Biochemist: The target is the flagellar basal-body rod protein FlgC from Hahella, with this sequence: MDYLQVFDISGSGLDFQKLRLQAVATNLANVYSTSSKAGAAFKPLMAVATAEQSGGSLRGVGDMQLVERDVEPRLKYDPAHPHANADGYVEMPAINPVDEMTSMMLATRAYEANVSVLSAAKTMALKALEIGS

The starting design is a 94-residue minibinder: MYKEVKALASTMKKLLTALINGDDDEEIMAELEKKLGPAVMKFAKKVSKKDAKALIKKFDKFENADEDDDEEVKDSLSDPLQKFGKLFVKFLKQ

Co-folded model of the target and the binder:
Amino acid sequence: MDYLQVFDISGSGLDFQKLRLQAVATNLANVYSTSSKAGAAFKPLMAVATAEQSGGSLRGVGDMQLVERDVEPRLKYDPAHPHANADGYVEMPAINPVDEMTSMMLATRAYEANVSVLSAAKTMALKALEIGS
Amino acid sequence: MYKEVKALASTMKKLLTALINGDDDEEIMAELEKKLGPAVMKFAKKVSKKDAKALIKKFDKFENADEDDDEEVKDSLSDPLQKFGKLFVKFLKQ
Repeated sequence: MDYLQVFDISGSGLDFQKLRLQAVATNLANVYSTSSKAGAAFKPLMAVATAEQSGGSLRGVGDMQLVERDVEPRLKYDPAHPHANADGYVEMPAINPVDEMTSMMLATRAYEANVSVLSAAKTMALKALEIGS
Repeated sequence: MYKEVKALASTMKKLLTALINGDDDEEIMAELEKKLGPAVMKFAKKVSKKDAKALIKKFDKFENADEDDDEEVKDSLSDPLQKFGKLFVKFLKQ
């Protein structure tokens, strides 16, 4: 097994899982973030990454960023709400907190798996350095 | 899905309660870390007792929701999960 490739892929996967946790936490924090201006309610975030090849080597995860999901807000009829429009509707963030929590559980479990693989790769890399002694 | 999320919320409440009370038996903490993952365990150990108590109180309301009504379960989870999200964002930025 090429431990350098495993180490690189696992390290990139840890960064991506951390970004996924950040997206989930931010979405949960903003589940009620409405606005009086149309189209201005909080748009849920997601972590996005692309695979990249550089110099003929494989990389696990390329550029990583948080992006706004292109989804329509939920409409809730609540004419007493301070952000209700003229028709009595409030634009609510398109966030289901149960789905966000499920995504968090998946990200935390993926993070733990990557840490175990990275620890094994680190041990193998340290052994390789000791051979040269 | 709702059943698994409810179980996770109960486990998180158990962890926070144990840490507030100083009941941090290493075997119990290792078991809870297996269920919640290391990121949530690290968060729970760093959150203030004041914020932990507030979060526990919000999760107590969740336990009274009618389990057969998916909308009631979702509604009962929205407030505690928002509080968790705000605190977790602060933790991740540290």

Where do they meet?

Structural biologist: All the structures and binding effects here are computed, not measured. The site is largely helical, with one target stretch running from L21 to Y32 and another including P97, V98, M101, M104 and M105. Binder helix 5 lies along the first and reaches the second, helix 1 meets target V98, M101 and M105, and helix 3 touches target M104.

Biochemist: Each trial makes substitutions in the best binder so far, the parent. What does F43Y do?

Structural biologist: The calculation disfavors it. Binder F43, in helix 3, has no stable target contact, yet with tyrosine the binder cannot be placed reliably. The contacts don't explain this, though the added hydroxyl might disturb the binder's own packing.

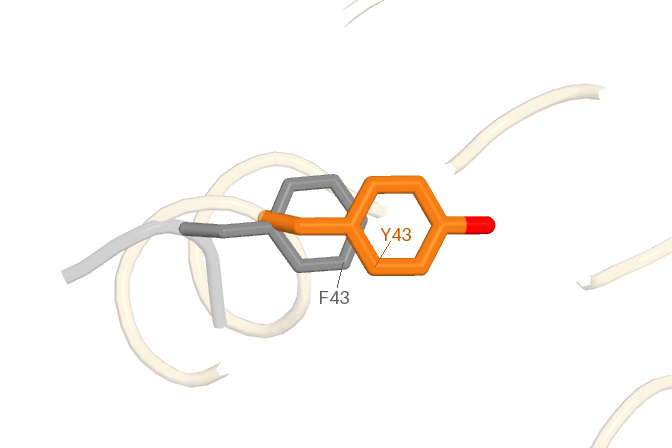
F43Y overlaid on the parent's pose, with the old side chain gray and the new orange; target residues, blue in close-ups, are too distant to appear. In every panel, a dashed line is a polar contact in that particular model; only those that persist from model to model count as bonds in the text.

Biochemist: And K86R, in helix 5?

Structural biologist: Binding is about as likely as before, by the model, so lysine stays. Both side chains rest against target A29, and their similar long, positively charged structures probably serve equally well.

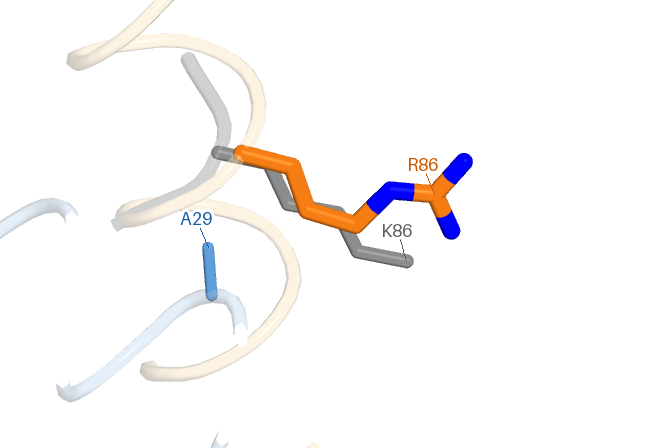
K86R beside target A29.

Biochemist: What about Q82V, a turn earlier?

Structural biologist: It is strongly disfavored by the calculation. Binder Q82 hydrogen-bonds to the backbone of target A29 and lies against A29, V31 and Y32. With valine, no dependable complex emerges. A short, branched side chain can supply neither that hydrogen bond nor the same reach, which plausibly explains the loss.

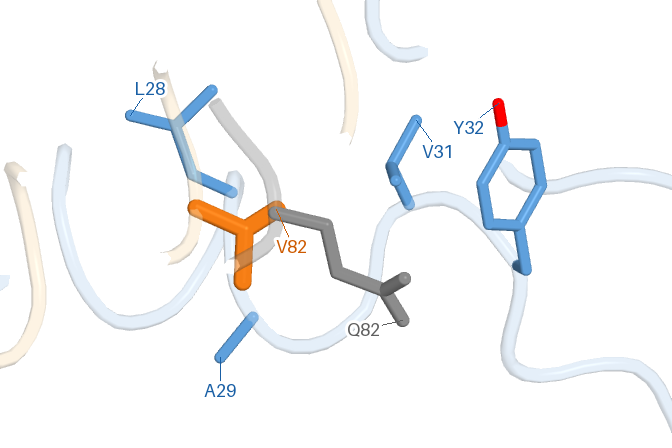
Q82V with target L28, A29, V31 and Y32.

Biochemist: How does V89L fare?

Structural biologist: This variant is more likely to bind, by the model, and becomes the parent. In helix 5, valine touches target A25 and T26, whereas leucine touches Q22 and A25. Its extra length may fit that helical surface better. Elsewhere, binder S78 gains target V31, while binder Y2 and K74 lose target V98 and P97, respectively.

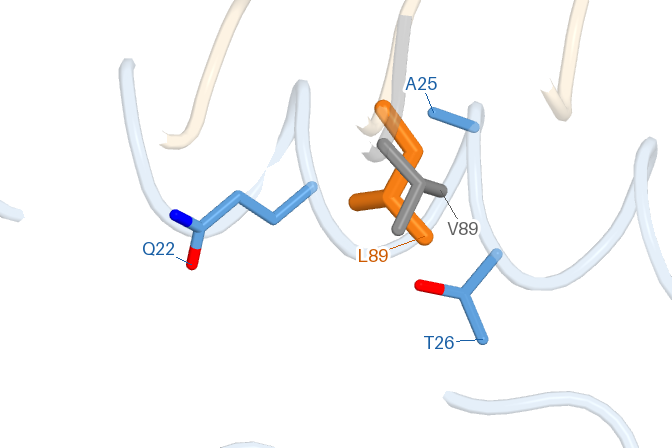
V89L with target Q22, A25 and T26.

Biochemist: What happens with M1S, at the binder's amino terminus?

Structural biologist: The calculation favors it, and it is carried forward with V89L. Methionine sits against target V98, which serine only grazes. However, binder Y2 now regains V98 and hydrogen-bonds to target N96, so the smaller residue may let its neighbor settle. The gain comes despite binder S78 losing target V31 and binder K74 approaching the similarly charged target R74.

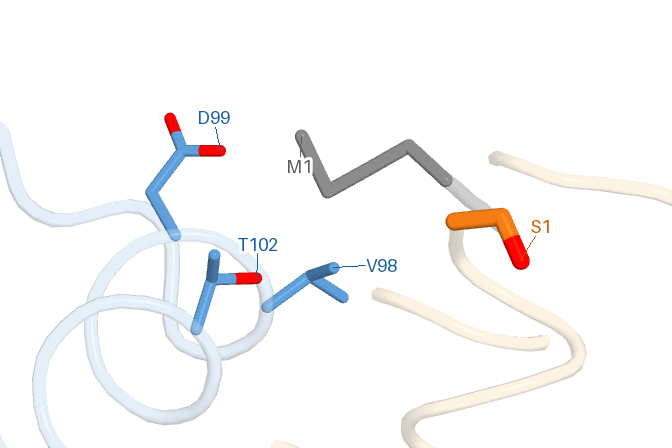
M1S near target V98, D99 and T102.

Biochemist: And L36K, in helix 2?

Structural biologist: By the model, it is far less likely to bind. Binder L36 only brushes target T108, but the lysine variant has no reliable docking arrangement. That faint contact explains little; perhaps a charge is poorly accommodated where leucine sits.

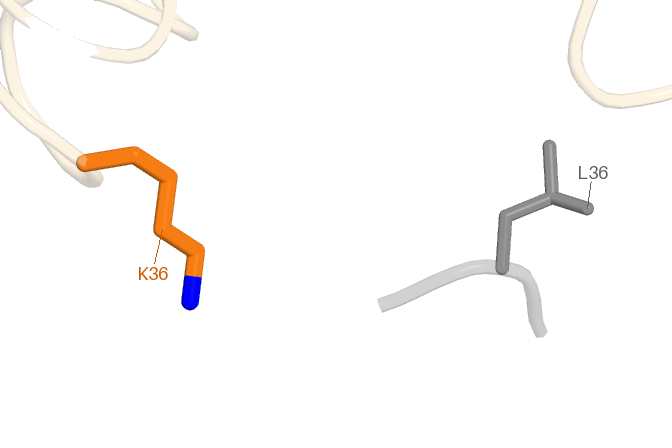
L36K overlaid on the parent's pose, with no target residue near enough to draw.

Biochemist: What does G85I/K86I/F88W do to helix 5?

Structural biologist: The calculation heavily disfavors the combination. In the parent, G85 skims target A25, L28 and A29, binder K86 meets target A29, and binder F88 covers target L21 and A25. The variant finds no convincing placement. Added bulk at 85 and 88 could hold the helices apart, but no single substitution can be blamed.

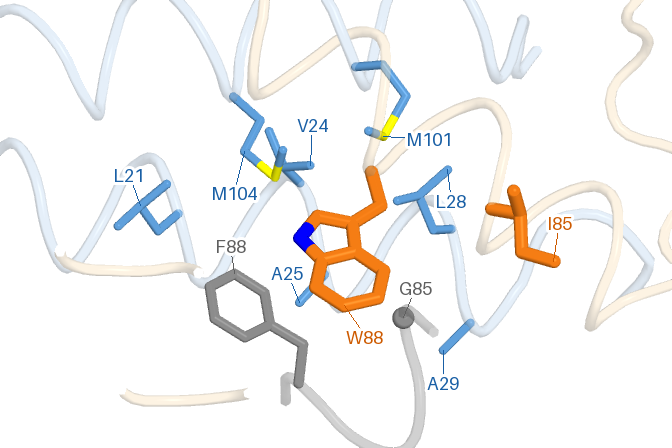
F88W and G85I overlaid on the parent's pose, with target L21, A25, L28, A29 and M104 among the residues drawn.

Biochemist: How about Y2S/V5F/K34G?

Structural biologist: That design is less likely to bind, by the model. Serine gives up the tyrosine's hydrogen bond to target N96 and its contact with V98. Phenylalanine at binder position 5 keeps target V98 but loses M101, and binder L8 loses target M105. Position 34 has no lasting target contact either way. A looser helix 1 is one possible cause, and glycine destabilizing helix 2 is another.

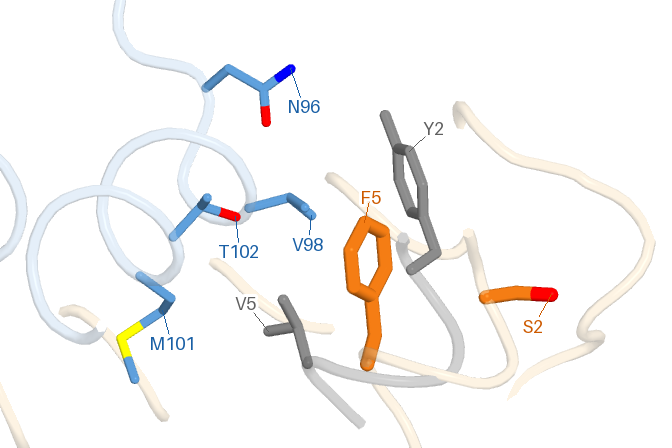
V5F and Y2S with target N96, V98, M101 and T102.

Biochemist: And F88Q alone?

Structural biologist: It is sharply disfavored by the calculation. The phenylalanine ring lies on target L21 and A25, while glutamine leaves the binder without a trustworthy pose. Those target side chains offer an amide no hydrogen bonds, suggesting that this position needs a hydrophobic group.

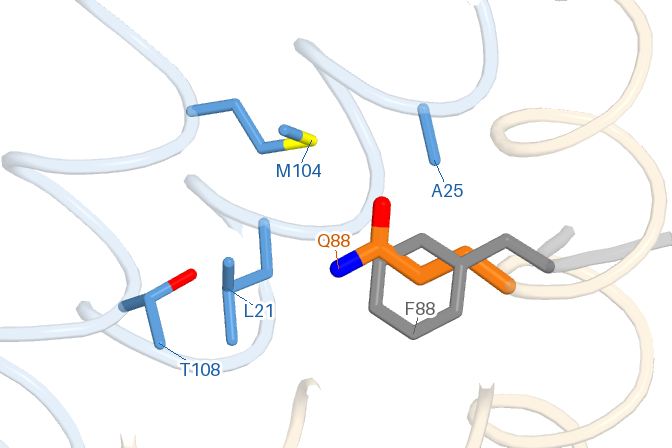
F88Q with target L21, A25, M104 and T108.

Biochemist: What comes of P38K, in helix 3?

Structural biologist: The calculation is essentially indifferent, and proline remains. Binder P38 contacts target Y111 and E112, whereas lysine only skims T108 and E112. The hydrogen bond from binder Y2 to target N96 also disappears, so neither it nor the proline's packing seems essential.

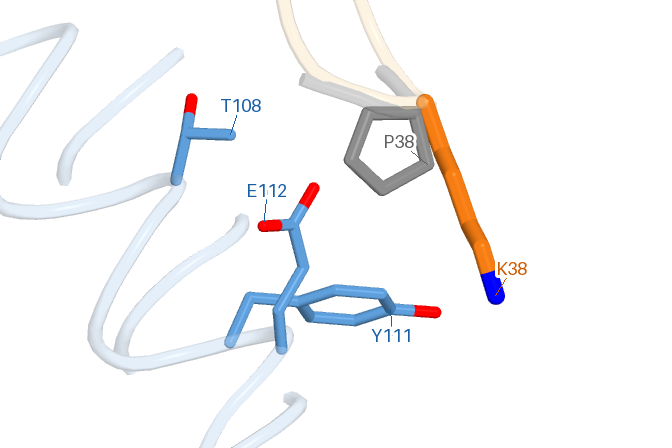
P38K near target T108, Y111 and E112.

Biochemist: What about the trial with V5R/E33F/S78A?

Structural biologist: Binding becomes much less likely, by the model. In the parent, V5 sits on target V98 and M101, binder E33 grazes target E112, and binder S78 meets target Y32. No reliable complex is predicted for the variant. Arginine against a hydrophobic patch is a reasonable suspect, although this trial doesn't isolate it.

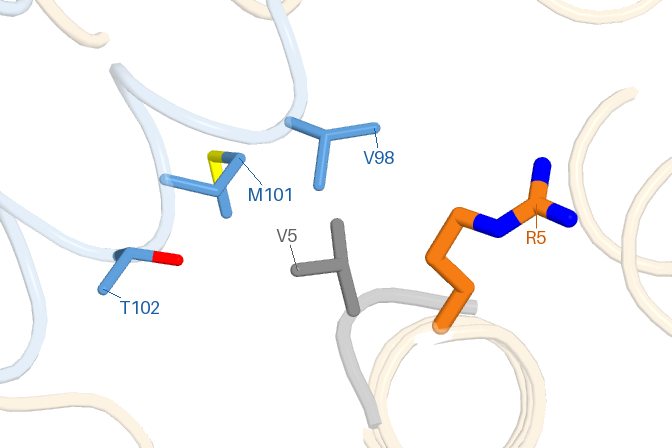
V5R overlaid on the parent's pose, beside target V98, M101 and T102.

Biochemist: And Y2F/L81I/L92M?

Structural biologist: The calculation disfavors it by a wide margin. Phenylalanine loses the tyrosine's hydrogen bond to target N96 and hardly reaches V98. Binder position 81 still touches target L28, P97 and M101, and position 92 still touches target L21 and Q22. Target M104 trades binder V40 for F88. These modest shifts don't explain so large a drop, but keeping the same neighbors need not mean fitting them equally well.

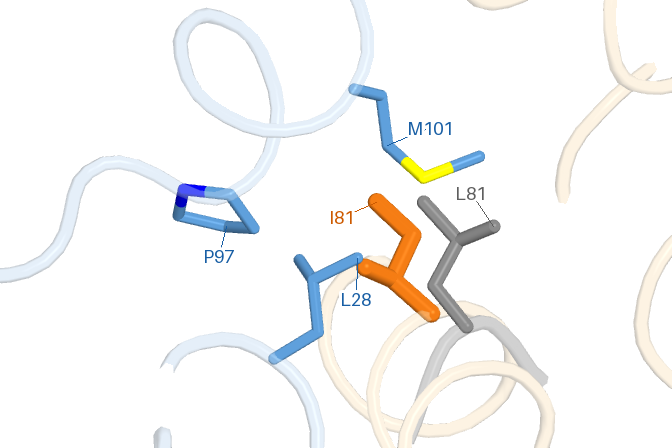
L81I with target L28, P97 and M101.

Biochemist: How does S1K/F59L/S78D compare?

Structural biologist: It is less likely to bind than the parent, by the model. Position 1 still just grazes target V98, and position 59, in helix 4, has no steady target contact. Aspartate replaces the serine's packing against target Y32 with glancing contacts to Y32 and P97, and binder Y2 loses its hydrogen bond to target N96. The new charge at 78 or altered internal packing at 59 could be responsible.

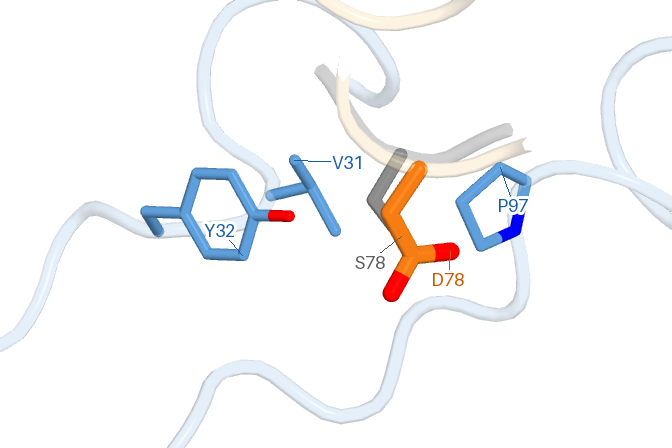
S78D with target V31, Y32 and P97.

Biochemist: What does G85A do by itself?

Structural biologist: It is strongly disfavored by the calculation. Glycine lightly touches target A25, L28 and A29, while alanine presses against A25, L28 and M104. New interactions appear, including a salt bridge from binder D75 to target K76, but binder Y2 loses target N96 and V98, and binder P38 loses target Y111. I infer that even a methyl group shifts the closely fitted helices, which is consistent with the earlier isoleucine-containing variant. Added contacts need not improve a design.

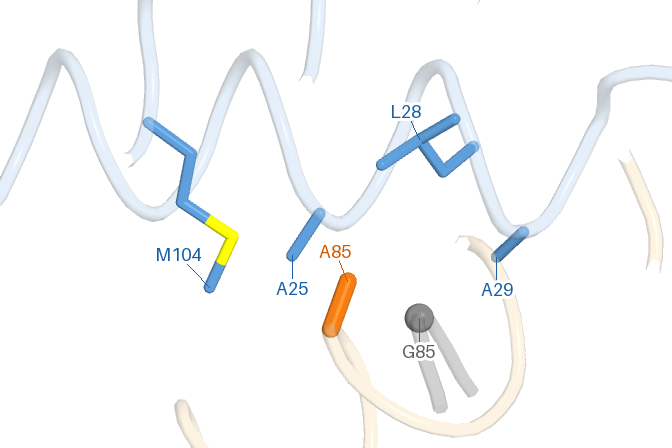
G85A with target A25, L28, A29 and M104.

Biochemist: And E4F/A39I/V40M?

Structural biologist: This set is favored by the calculation, and all three enter the parent. Binder E4 has no stable target contact, whereas phenylalanine reaches target M105. In helix 3, A39 only brushes target L21, but isoleucine packs against both L21 and Y111. Methionine keeps the valine's contact with target M104. Broader hydrophobic coverage probably helps, though the credit belongs to the group.

Elsewhere, binder K35 gains a backbone hydrogen bond with target R109, binder E71 forms a salt bridge with target R74, and binder L77 meets target P97. Binder Y2 lets go of target N96 and V98, and binder L8 of target M101.

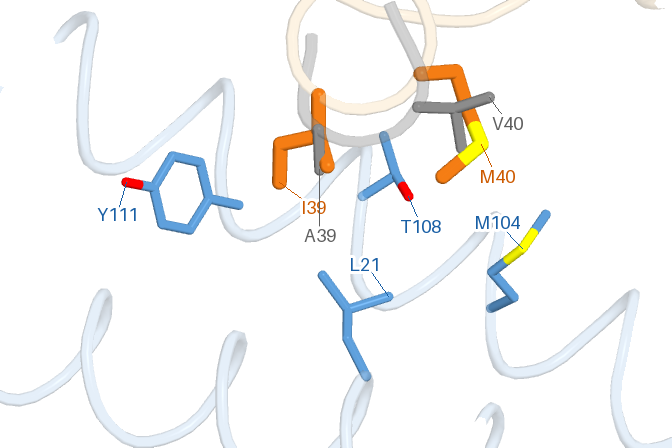
A39I and V40M with target L21, M104, T108 and Y111.

Biochemist: What about L36T on that parent?

Structural biologist: By the model, the likelihood of binding hardly changes, so leucine is kept. Leucine grazes target M105 and T108, and threonine only M105. Since a small polar residue is tolerated, the earlier lysine result may reflect charge or length, although the parents differ.

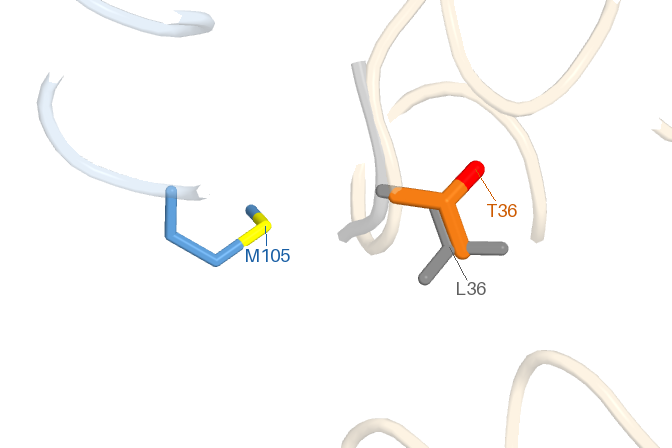
L36T beside target M105.

Biochemist: And D79L, in helix 5?

Structural biologist: The calculation neither favors nor disfavors it, and aspartate stays. A backbone hydrogen bond with target Y32 gives way to leucine packing against that residue. Meanwhile, binder Q82 loses target Y32 and binder K74 loses target N96, so gains and losses may cancel.

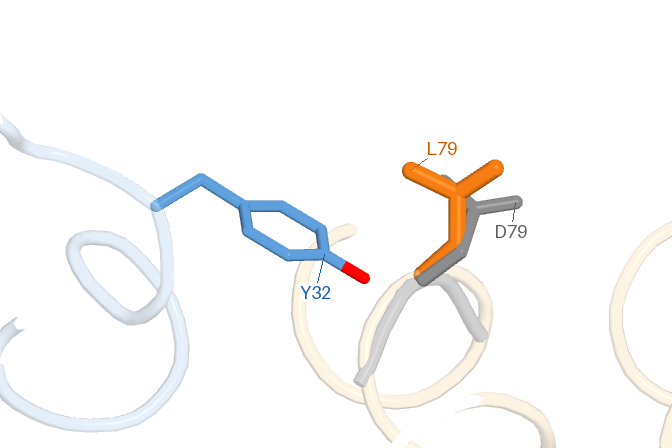
D79L beside target Y32.

Biochemist: How does F4E/I39A/S78L come out?

Structural biologist: The calculation disfavors it. Glutamate retains only a faint contact with target M105, and alanine loses target L21 and Y111. Leucine keeps the serine's contacts with target V31 and Y32 and adds P97. The hydrogen bond with target R109 and the salt bridge with target R74 also go. Reduced hydrophobic coverage may be the cause, but a cost from S78L cannot be excluded.

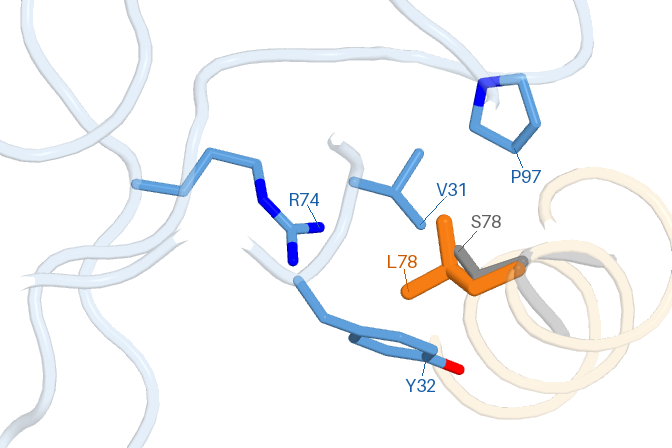
S78L with target V31, Y32, R74 and P97.

Biochemist: And F4E/K35A/P38K?

Structural biologist: It is about as likely to bind as the parent, by the model, and is not adopted. Position 4 again nearly loses target M105, and alanine at 35 loses the backbone hydrogen bond with target R109. Lysine at 38 keeps the proline's contact with target E112 and adds a backbone hydrogen bond there. This hints that F4E is not the main problem in the previous trial, though compensation here is possible.

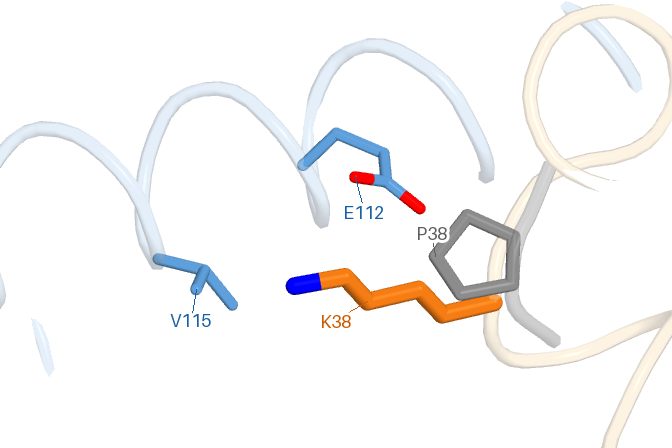
P38K with target E112 and V115.

Biochemist: Which design is best overall?

Structural biologist: The one carrying M1S/E4F/A39I/V40M/V89L. It is far more likely to bind than the starting design, by the model, and its interface is predicted with confidence. Its sequence is: SYKFVKALASTMKKLLTALINGDDDEEIMAELEKKLGPIMMKFAKKVSKKDAKALIKKFDKFENADEDDDEEVKDSLSDPLQKFGKLFLKFLKQ

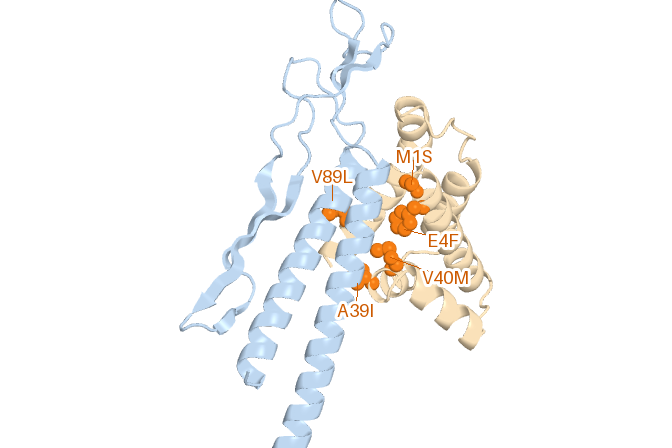
The final complex, with the target pale blue, the binder pale orange and the side chains that differ from the start as orange spheres.

Biochemist: So what does this target want from a binder?

Structural biologist: The predictions favor a closely fitted, mostly hydrophobic helix 5. Single substitutions give the clearest guidance: glutamine at binder position 82 for the backbone of target A29, glycine at 85 where the helices approach, phenylalanine at 88 over target L21 and A25, and leucine rather than valine at 89. Binder L81, F84 and L92 complete that face, though their individual roles are untested.

Around it, they favor serine over methionine at binder position 1 and, as a group, hydrophobic F4, I39 and M40 facing target M105, L21, Y111 and M104. Keeping binder V5 and S78 looks prudent, on the evidence of combined substitutions only, while positions 38, 79 and 86 tolerate some change. The predictions argue against bulk at 85, a short nonpolar residue at 82, a polar amide at 88, lysine at 36 and tyrosine at 43.